Q: The target is the bacterial UPF0235 protein C3F10_08020: MARLSVRVTPRASRDSVEGFDADGTLRVRVTAAPADGAANAAVTKLLARTLDLPGRDIVLVSGATARQKVFEIPVELAEARTRVDAHRNR

The starting antibody Fv, numbered sequentially along each chain, is: VH: QVQLVQSGAEVKKPGASVKVSCKAFGYTFTNYVMHWVRQAPGQGLEWVGWIFPENGETNYAQKFQGRVTMTRDTSISTAYMELSRLRSDDTAVYYCAREGVEGTGLDIWGQGTMVTVSS VL: DIQMTQSPSSVSASVGDRVTIACRASESIDLDLNWYQQRPGKAPQLLIYAASYLQSGVPSRFSGSGSGTDFTLTINSLQPEDFATYYCQQGEQYPETFGGGTKLEIK

Here is the predicted structure of the unmutated complex.
């Protein structure tokens, strides 16, 4: 299990994974509104698709109301980075 | 009412340090990122950094890296910003500001703390 | 770093006028643009987030538009209390950066 730091932009023009910044934080955009857990659900779904993981295995552990979030995931960060890169190159 | 109340004005000499406090009222302090933004007299706004009170994580603008330390005391809902090795161009009003839900702007601001650095 | 350029730096207008303020980012920030009002001697106040969403309690005469690099704040039917300095701010990349401000003076 690894901890993935994510910075979320809600109300974006489209859902997308933008890649990792210099401090290791994954930049993510979702169209969902920042209300009633909609953004958290949208981010979880987007990460599941991007990382090729079951959504149930991607657990929000910090930042439920913040754009800076931490998720627990069942792959190491190096593997997550590889999968993000592969997804973005499609 | 949701509000942020900051410590009073400070006068410092070059080379000294200053620690500004920001106490949160009316909301769950640990749920929202706290930013620090400064404004030199007659100038615009400059981002210093943020702290996430839930876990103490920080992010500082590179210009302040090595001179700024942001901390919090969750038991009294208070954030702190300490700036060391002060220079005259650090003279500014320092604001704390709460980040709205999931980055919906800086929705609550403290009243500002004037820090004057002069010899 | 993303530079935010506001224009004009100042504008003088009459009560009832429509005023527009432009903000341009040096690279795309998508919709991650906020607008603030700062009255003299006061802390800034959030007006608009995500380019176009009005903050709770802000009068409907304020509106925002734009995406990518070019953004506009519009004040319809200017009121005396709208005399202030207006700042745009991007939250897309660290360091978060503000525009230089636009001072709105009421004739």
């Amino acid at each position: 299990m690894a901890r993935l730091s994510v910075r979320v932009t809600p109300r974006a023009s489209r859902d997308s994974v933008e890649g990792f910044d210099a401090d290791g934080t994954l930049r993510v955009r979702v169209t969902a509104a920042p209300a009633d857990g909609a953004a958290n659900a949208a981010v979880t779904k987007l990460l599941a698709r991007t990382l090729d993981l079951p959504g149930r295995d991607i657990v929000l552990v910090s930042g439920a109301t913040a754009r800076q979030k931490v998720f627990e995931i069942p792959v190491e960060l190096a593997e997550a980075r590889t999968r993000v890169d592969a997804h973005r190159n499609r | 009412q949701v509000q942020l109340v900051q410590s009073g004005a400070e006068v410092k000499k070059p080379g000294a340090s200053v620690k500004v406090s920001c106490k949160a009222f009316g909301y769950t302090f640990t749920n929202y990122v706290m930013h620090w933004v400064r404004q030199a007299p007659g100038q615009g706004l400059e981002w210093v950094g943020w702290i996430f009170p839930e876990n103490g994580e920080t992010n500082y603008a590179q210009k302040f890296q090595g001179r700024v330390t942001m901390t919090r005391d969750t038991s009294i809902s208070t954030a702190y910003m300490e700036l060391s090795r002060l220079r005259s161009d650090d003279t500014a009003v320092y604001y704390c500001a709460r980040e709205g839900v999931e980055g919906t702007g800086l929705d609550i601001w403290g009243q500002g703390t004037m820090v004057t650095v002069s010899s | 770093d993303i530079q935010m350029t506001q224009s004009p730096s100042s504008v003088s207008a009459s009560v009832g006028d429509r005023v527009t303020i432009a903000c341009r980012a040096s690279e795309s920030i998508d919709l991650d643009l906020n607008w603030y009002q700062q009255r003299p001697g006061k802390a800034p106040q959030l007006l608009i987030y995500a380019a176009s969403y009005l903050q709770s309690g802000v009068p409907s005469r304020f509106s925002g538009s734009g995406s990518g690099t070019d953004f506009t704040l519009t004040i319809n039917s200017l009121q005396p209390e709208d005399f202030a300095t207006y700042y745009c701010q991007q939250g897309e990349q660290y360091p978060e950066t503000f525009g230089g401000g636009t001072k709105l003076e009421i004739k």

A: Every structure and binding outcome here is predicted rather than measured.

Q: The first trial changes VH glutamate 54 to arginine and VH glycine 103 to glutamate. Glu54 hydrogen-bonds to target Ser62, and Gly103 grazes target Arg67. Which binds more strongly, the variant or the parent sequence?

A: The parent sequence, by prediction, so it stays. The variant has no reliably modelled binding position, so contacts cannot explain the loss.

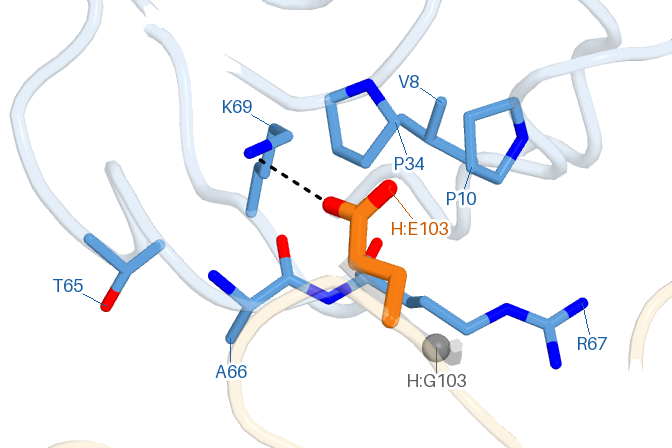
VH glycine 103 to glutamate, old residue gray and new orange, with target residues including Pro10, Arg67 and Lys69 in blue. Throughout, dashed lines are the polar contacts of just the one model drawn; some don't hold up in repeat predictions, and the text doesn't count them.

Q: VH Val33 only brushes target Ala66. Does valine 33 to methionine make a tighter or looser binder?

A: Tighter, in the prediction, and the change is kept. Methionine lies against target Ala66 and Gln68, so its longer, flexible side chain probably fills space that valine cannot reach.

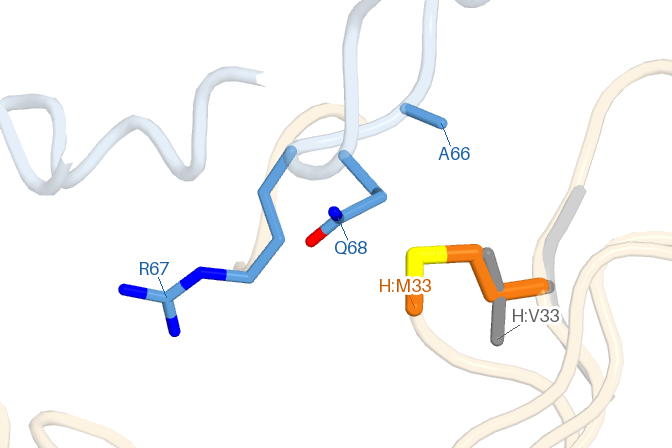
VH valine 33 to methionine, with target Ala66, Arg67 and Gln68.

Q: VH Val101 rests against target Pro34. Does valine 101 to serine lose affinity?

A: No, predicted affinity is preserved, and the parent sequence stands. Serine only skims target Pro34 and Thr65, suggesting that valine's packing adds little.

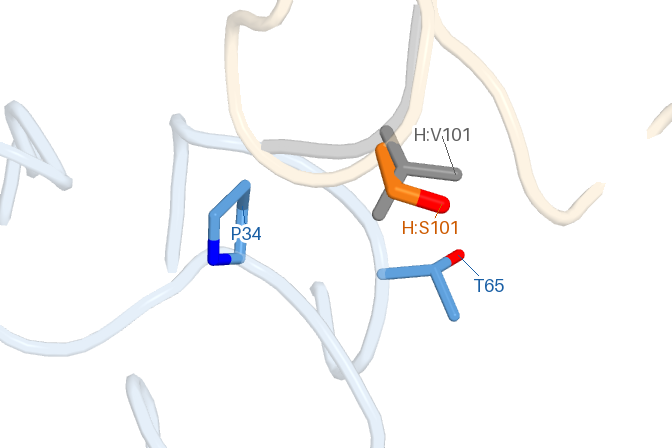
VH valine 101 to serine, with target Pro34 and Thr65.

Q: VH Glu102 forms a salt bridge with target Lys69, pairs backbones with Thr65, and touches Pro34, Thr65 and Ala66. Would glutamate 102 to aspartate hold the target more firmly?

A: Yes, a firmer hold is predicted, and it is carried forward. Aspartate retains the salt bridge, backbone hydrogen bond and Pro34 contact. Being one carbon shorter, it may fit the same charge in with less strain.

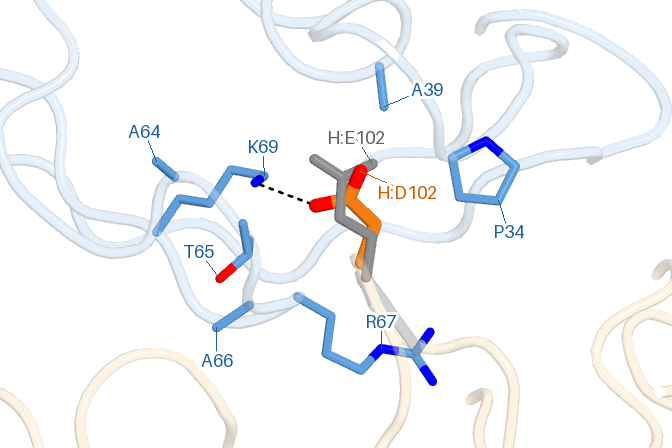
VH glutamate 102 to aspartate, with target Pro34, Thr65 and Lys69.

Q: VH Glu99 lies against target Arg67. Is glutamate 99 to tyrosine an upgrade or a downgrade?

A: A large predicted downgrade. Tyrosine hardly meets Arg67, and trading a negative charge for a bulky neutral ring probably suits that arginine poorly.

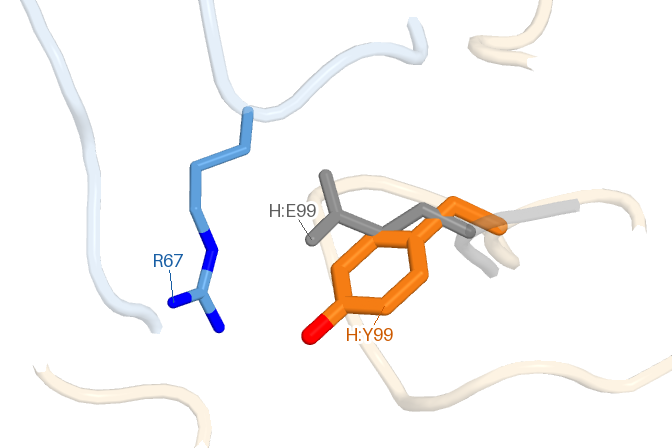
VH glutamate 99 to tyrosine, with target Arg67.

Q: Take VH glutamate 54 to valine with VH glycine 103 to alanine. Glu54 hydrogen-bonds to target Ser62 and the Gly63 backbone, while Gly103 grazes target Arg67. How does this rank against the parent sequence?

A: The parent sequence is predicted to bind far more strongly. Val54 makes no lasting contact, and Ala103 presses on Arg67. Lost hydrogen bonds or crowding by the added methyl could be responsible; the pair cannot separate them.

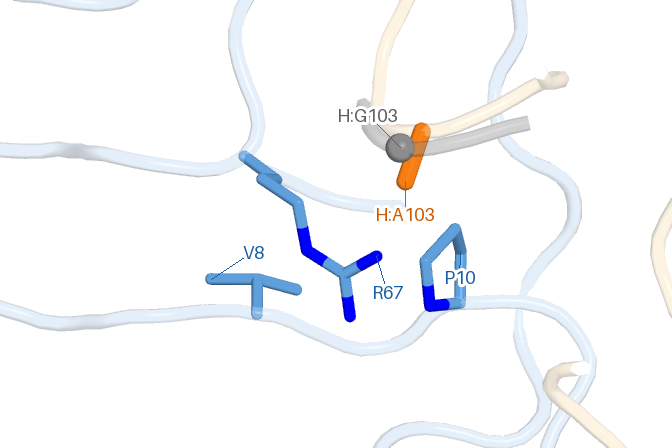
VH glycine 103 to alanine, with target Val8, Pro10 and Arg67.

Q: In VL, framework Tyr49 brushes target Arg11, and Glu92 forms salt bridges with target Arg27 and Arg29. Is binding tighter or looser with tyrosine 49 to tryptophan plus glutamate 92 to tyrosine?

A: Tighter, as computed, and both enter the parent sequence. Trp49 lies against target Arg11 and Pro34. Tyr92 rests on target Arg29, its backbone hydrogen-bonding to Arg7 and Arg27. VL Asp30 and Asp32 take over bridging to Arg29, though Asp32 lets go of target Arg67. Broad rings plausibly suit these arginines, but neither change can be credited alone.

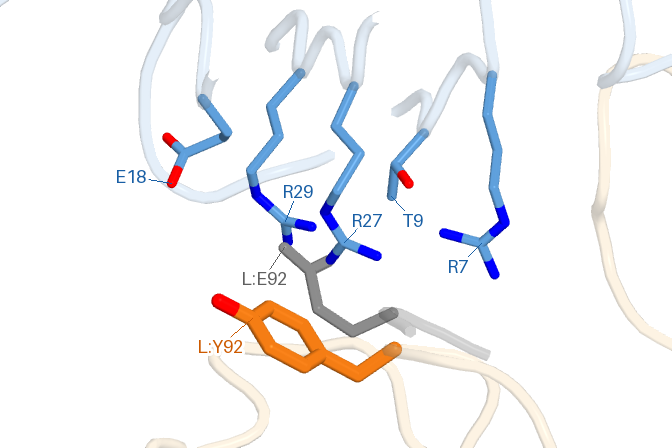
VL glutamate 92 to tyrosine, with target Arg7, Arg27 and Arg29.

Q: VL Tyr94 leans on target Arg7 and hydrogen-bonds to it and Gln68. Does tyrosine 94 to aspartate cost affinity?

A: No, modelled affinity holds, and tyrosine stays. Aspartate forms a salt bridge with Arg7, as does VL Glu96, perhaps offsetting the lost ring.

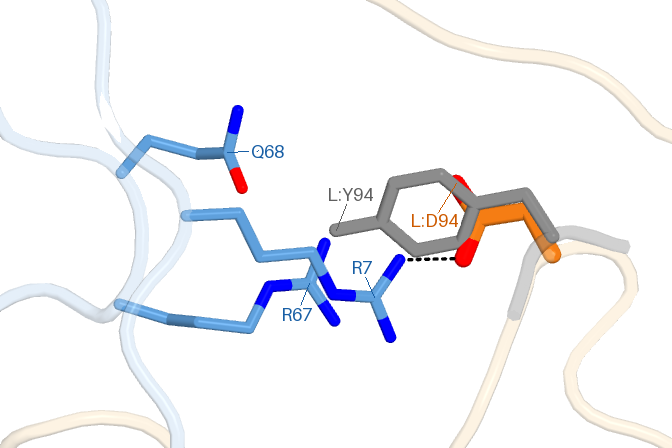
VL tyrosine 94 to aspartate, with target Arg7, Arg67 and Gln68.

Q: VH Asn59 scarcely reaches target Asp23. Would asparagine 59 to serine grip more firmly?

A: No, the expected grip is about the same, so it is not kept. Serine has no stable contact, and there seems little to lose here.

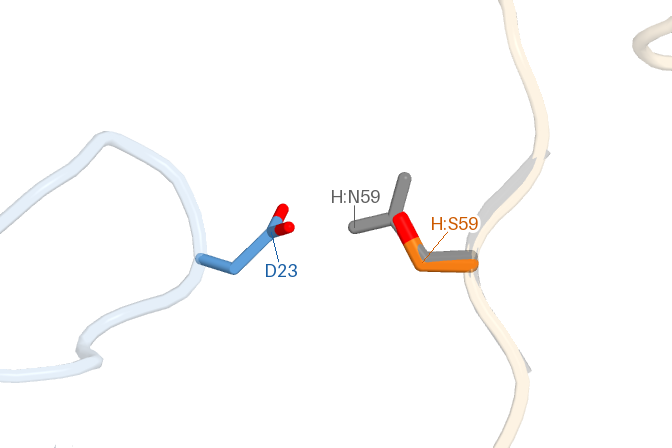
VH asparagine 59 to serine, with target Asp23.

Q: VH Tyr32 lightly touches target Thr65. Is tyrosine 32 to phenylalanine a step up or down?

A: A predicted sideways move, leaving the parent sequence unchanged. Phenylalanine settles against Thr65, and the hydroxyl appears dispensable.

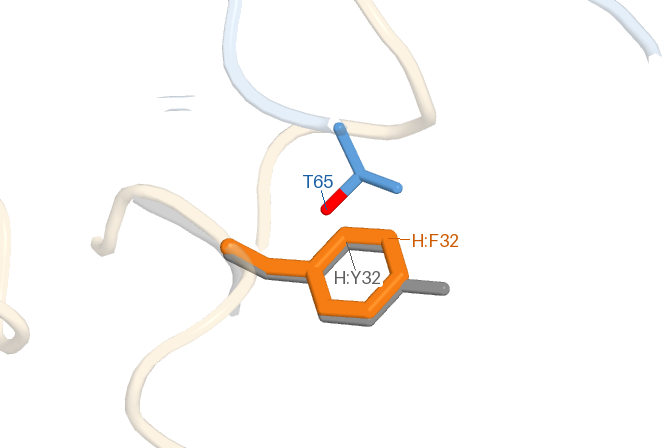
VH tyrosine 32 to phenylalanine, with target Thr65.

Q: The next trial pairs VH aspartate 102 to glutamate with VL tyrosine 94 to alanine. Asp102 engages target Pro10, Pro34, Thr65 and Lys69; Tyr94 engages target Arg7 and Gln68. Which sequence binds more strongly?

A: The parent sequence, by a wide predicted margin. Glu102 keeps those partners, while Ala94 has no steady contact. The longer acid, the missing ring or both could be to blame.

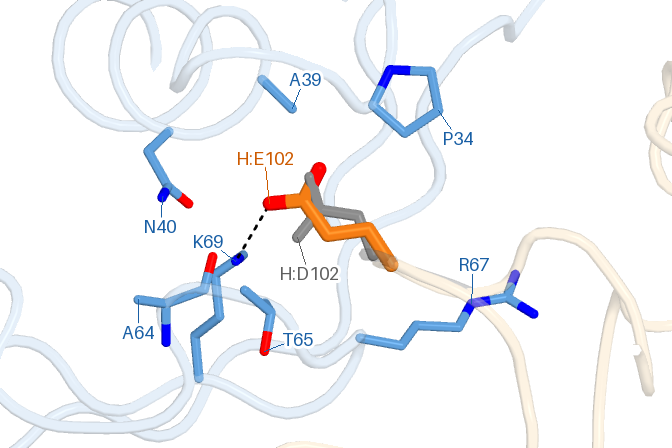
VH aspartate 102 to glutamate, with target Pro34, Thr65 and Lys69.

Q: VL Leu31 sits against target Ser13. Is leucine 31 to serine tighter or looser?

A: Looser, the prediction says. Serine hydrogen-bonds to the target's Arg11 backbone, but that apparently cannot replace leucine's packing. Neighbouring VL Asp32 also loses its bridge to target Arg29.

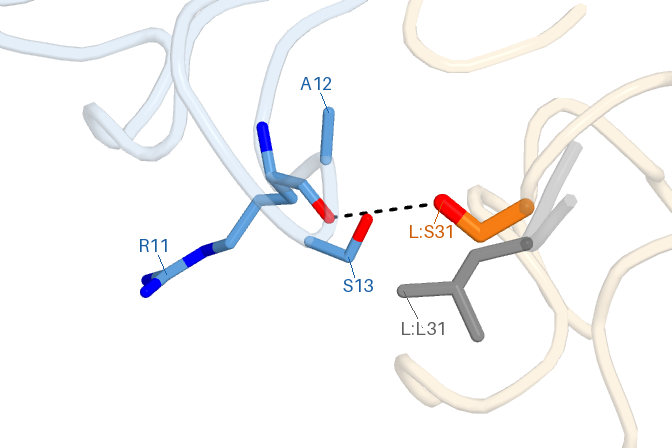
VL leucine 31 to serine, with target Arg11, Ala12 and Ser13.

Q: What about VL leucine 31 to glycine with VL aspartate 32 to serine? The old residues meet target Ser13 and Arg29, respectively. Is affinity lost?

A: Yes, predicted affinity falls sharply. Gly31 merely grazes Arg29, and Ser32 offers it a hydrogen bond in place of a salt bridge. Losing packing and charge together probably weakens this loop's hold.

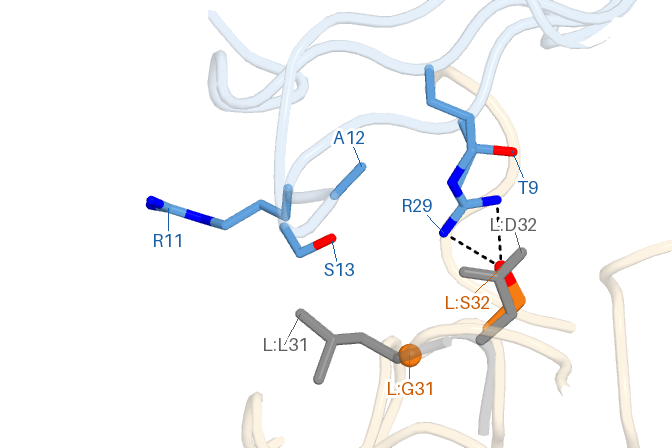
VL leucine 31 to glycine and aspartate 32 to serine, with target Ser13 and Arg29.

Q: Would VL leucine 31 to aspartate, at that same contact with target Ser13, hold on more firmly?

A: No, far less firmly, as modelled. Aspartate hydrogen-bonds to the Ser13 backbone and bridges to target Arg29, but VL Asp30 and Asp32, respectively, lose those very interactions. A third consecutive acid seems to compete with its neighbours while sacrificing leucine's packing.

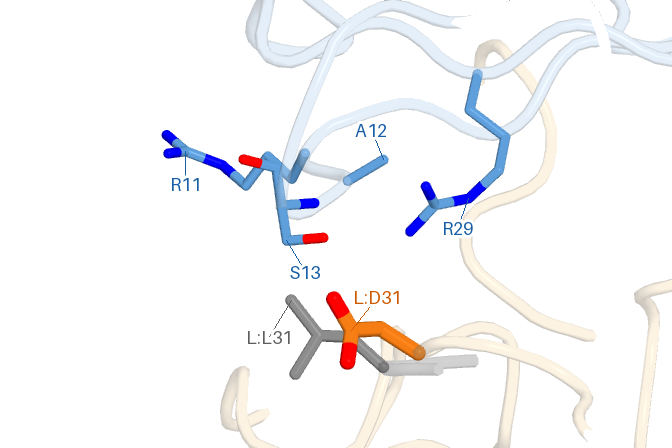
VL leucine 31 to aspartate, with target Ser13 and Arg29.

Q: Consider VH aspartate 102 to glutamate alone, where aspartate meets target Pro10, Pro34, Thr65 and Lys69. Upgrade or downgrade?

A: A large computed downgrade. The salt bridge and backbone bond survive, but packing shifts from Pro10 toward Thr65 and Lys69, and VL Tyr94 loses its bond to target Gln68. Side-chain length appears to matter, and this change could by itself account for the loss when paired with VL Ala94.

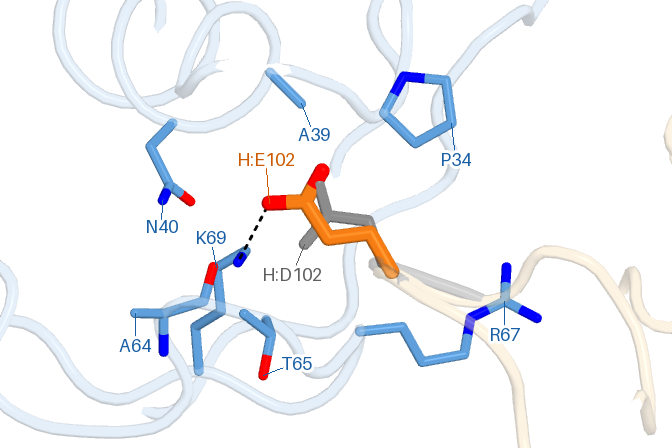
VH aspartate 102 to glutamate, with target Pro34, Thr65 and Lys69.

Q: The backbone of VL Gly91 hydrogen-bonds to target Arg7 and Arg67. Which is stronger, glycine 91 to glutamate or the parent sequence?

A: Neither; they are predicted to be equivalent, so glycine remains. Glutamate keeps the Arg7 bond and swaps the Arg67 bond for a salt bridge, apparently an even trade.

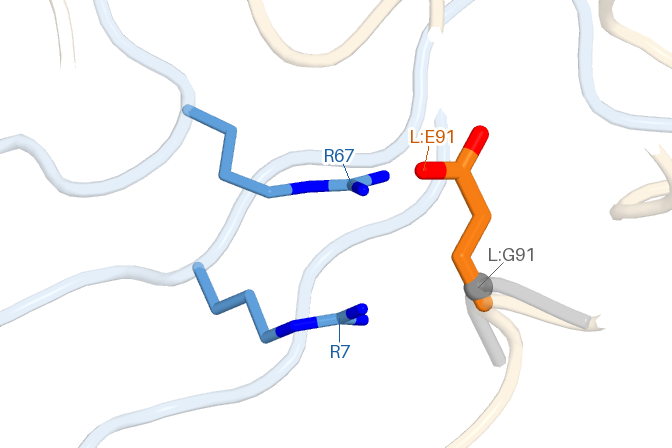
VL glycine 91 to glutamate, with target Arg7 and Arg67.

Q: And VL glycine 91 to alanine, beside the same two arginines: tighter or looser?

A: Neither; predicted affinity matches the parent sequence, which is retained. Both hydrogen bonds persist, suggesting that this position works mainly through its backbone.

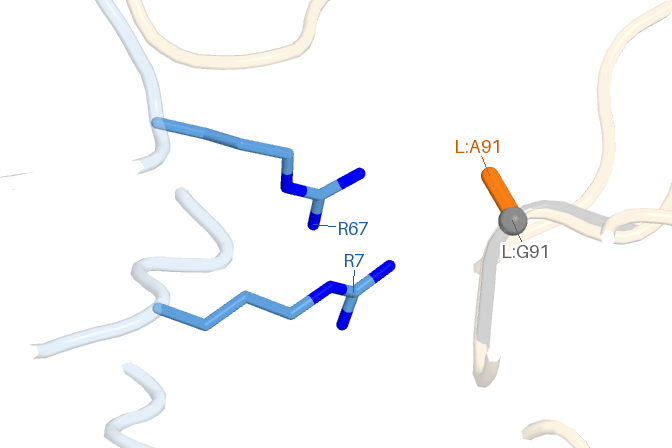
VL glycine 91 to alanine, with target Arg7 and Arg67.

Q: Which design ranks best overall?

A: The one carrying VH valine 33 to methionine, VH glutamate 102 to aspartate, VL tyrosine 49 to tryptophan and VL glutamate 92 to tyrosine. It is predicted to bind far better than the start, with a confidently modelled interface.

Its sequence is: VH: QVQLVQSGAEVKKPGASVKVSCKAFGYTFTNYMMHWVRQAPGQGLEWVGWIFPENGETNYAQKFQGRVTMTRDTSISTAYMELSRLRSDDTAVYYCAREGVDGTGLDIWGQGTMVTVSS VL: DIQMTQSPSSVSASVGDRVTIACRASESIDLDLNWYQQRPGKAPQLLIWAASYLQSGVPSRFSGSGSGTDFTLTINSLQPEDFATYYCQQGYQYPETFGGGTKLEIK

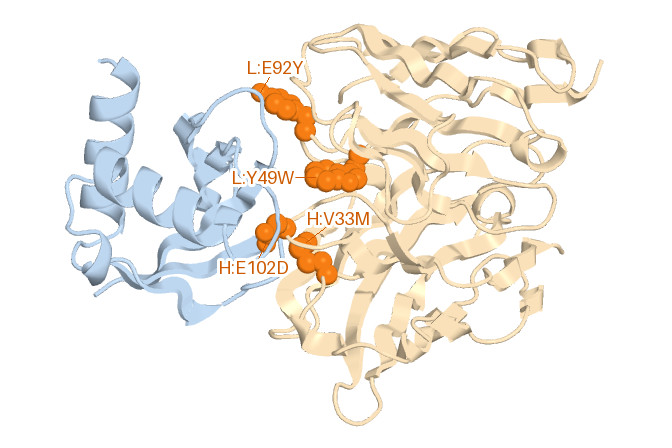
The whole final complex, target pale blue and binder pale orange, with side chains that differ from the start as orange spheres.

Q: What does this target want from a binder?

A: The predictions favor well-placed acids and close packing against its arginine-rich surface. In VH, that means a short acid at 102 for target Lys69, glutamate at 99 beside target Arg67, and methionine's reach at 33 toward target Ala66 and Gln68. In VL, they favor hydrophobic Leu31 between Asp30 and Asp32, which both bridge to target Arg29, plus the aromatic pair Trp49 and Tyr92.

VH 32, 59 and 101 and VL 91 tolerate the changes tried, and VL 94 accepts tyrosine or aspartate against target Arg7. The predictions argue against lengthening VH Asp102, putting tyrosine at VH 99, making VL 31 small or polar, and replacing VH Glu54 and Gly103 together. A new salt bridge is not expected to help when it merely takes a neighbour's partner.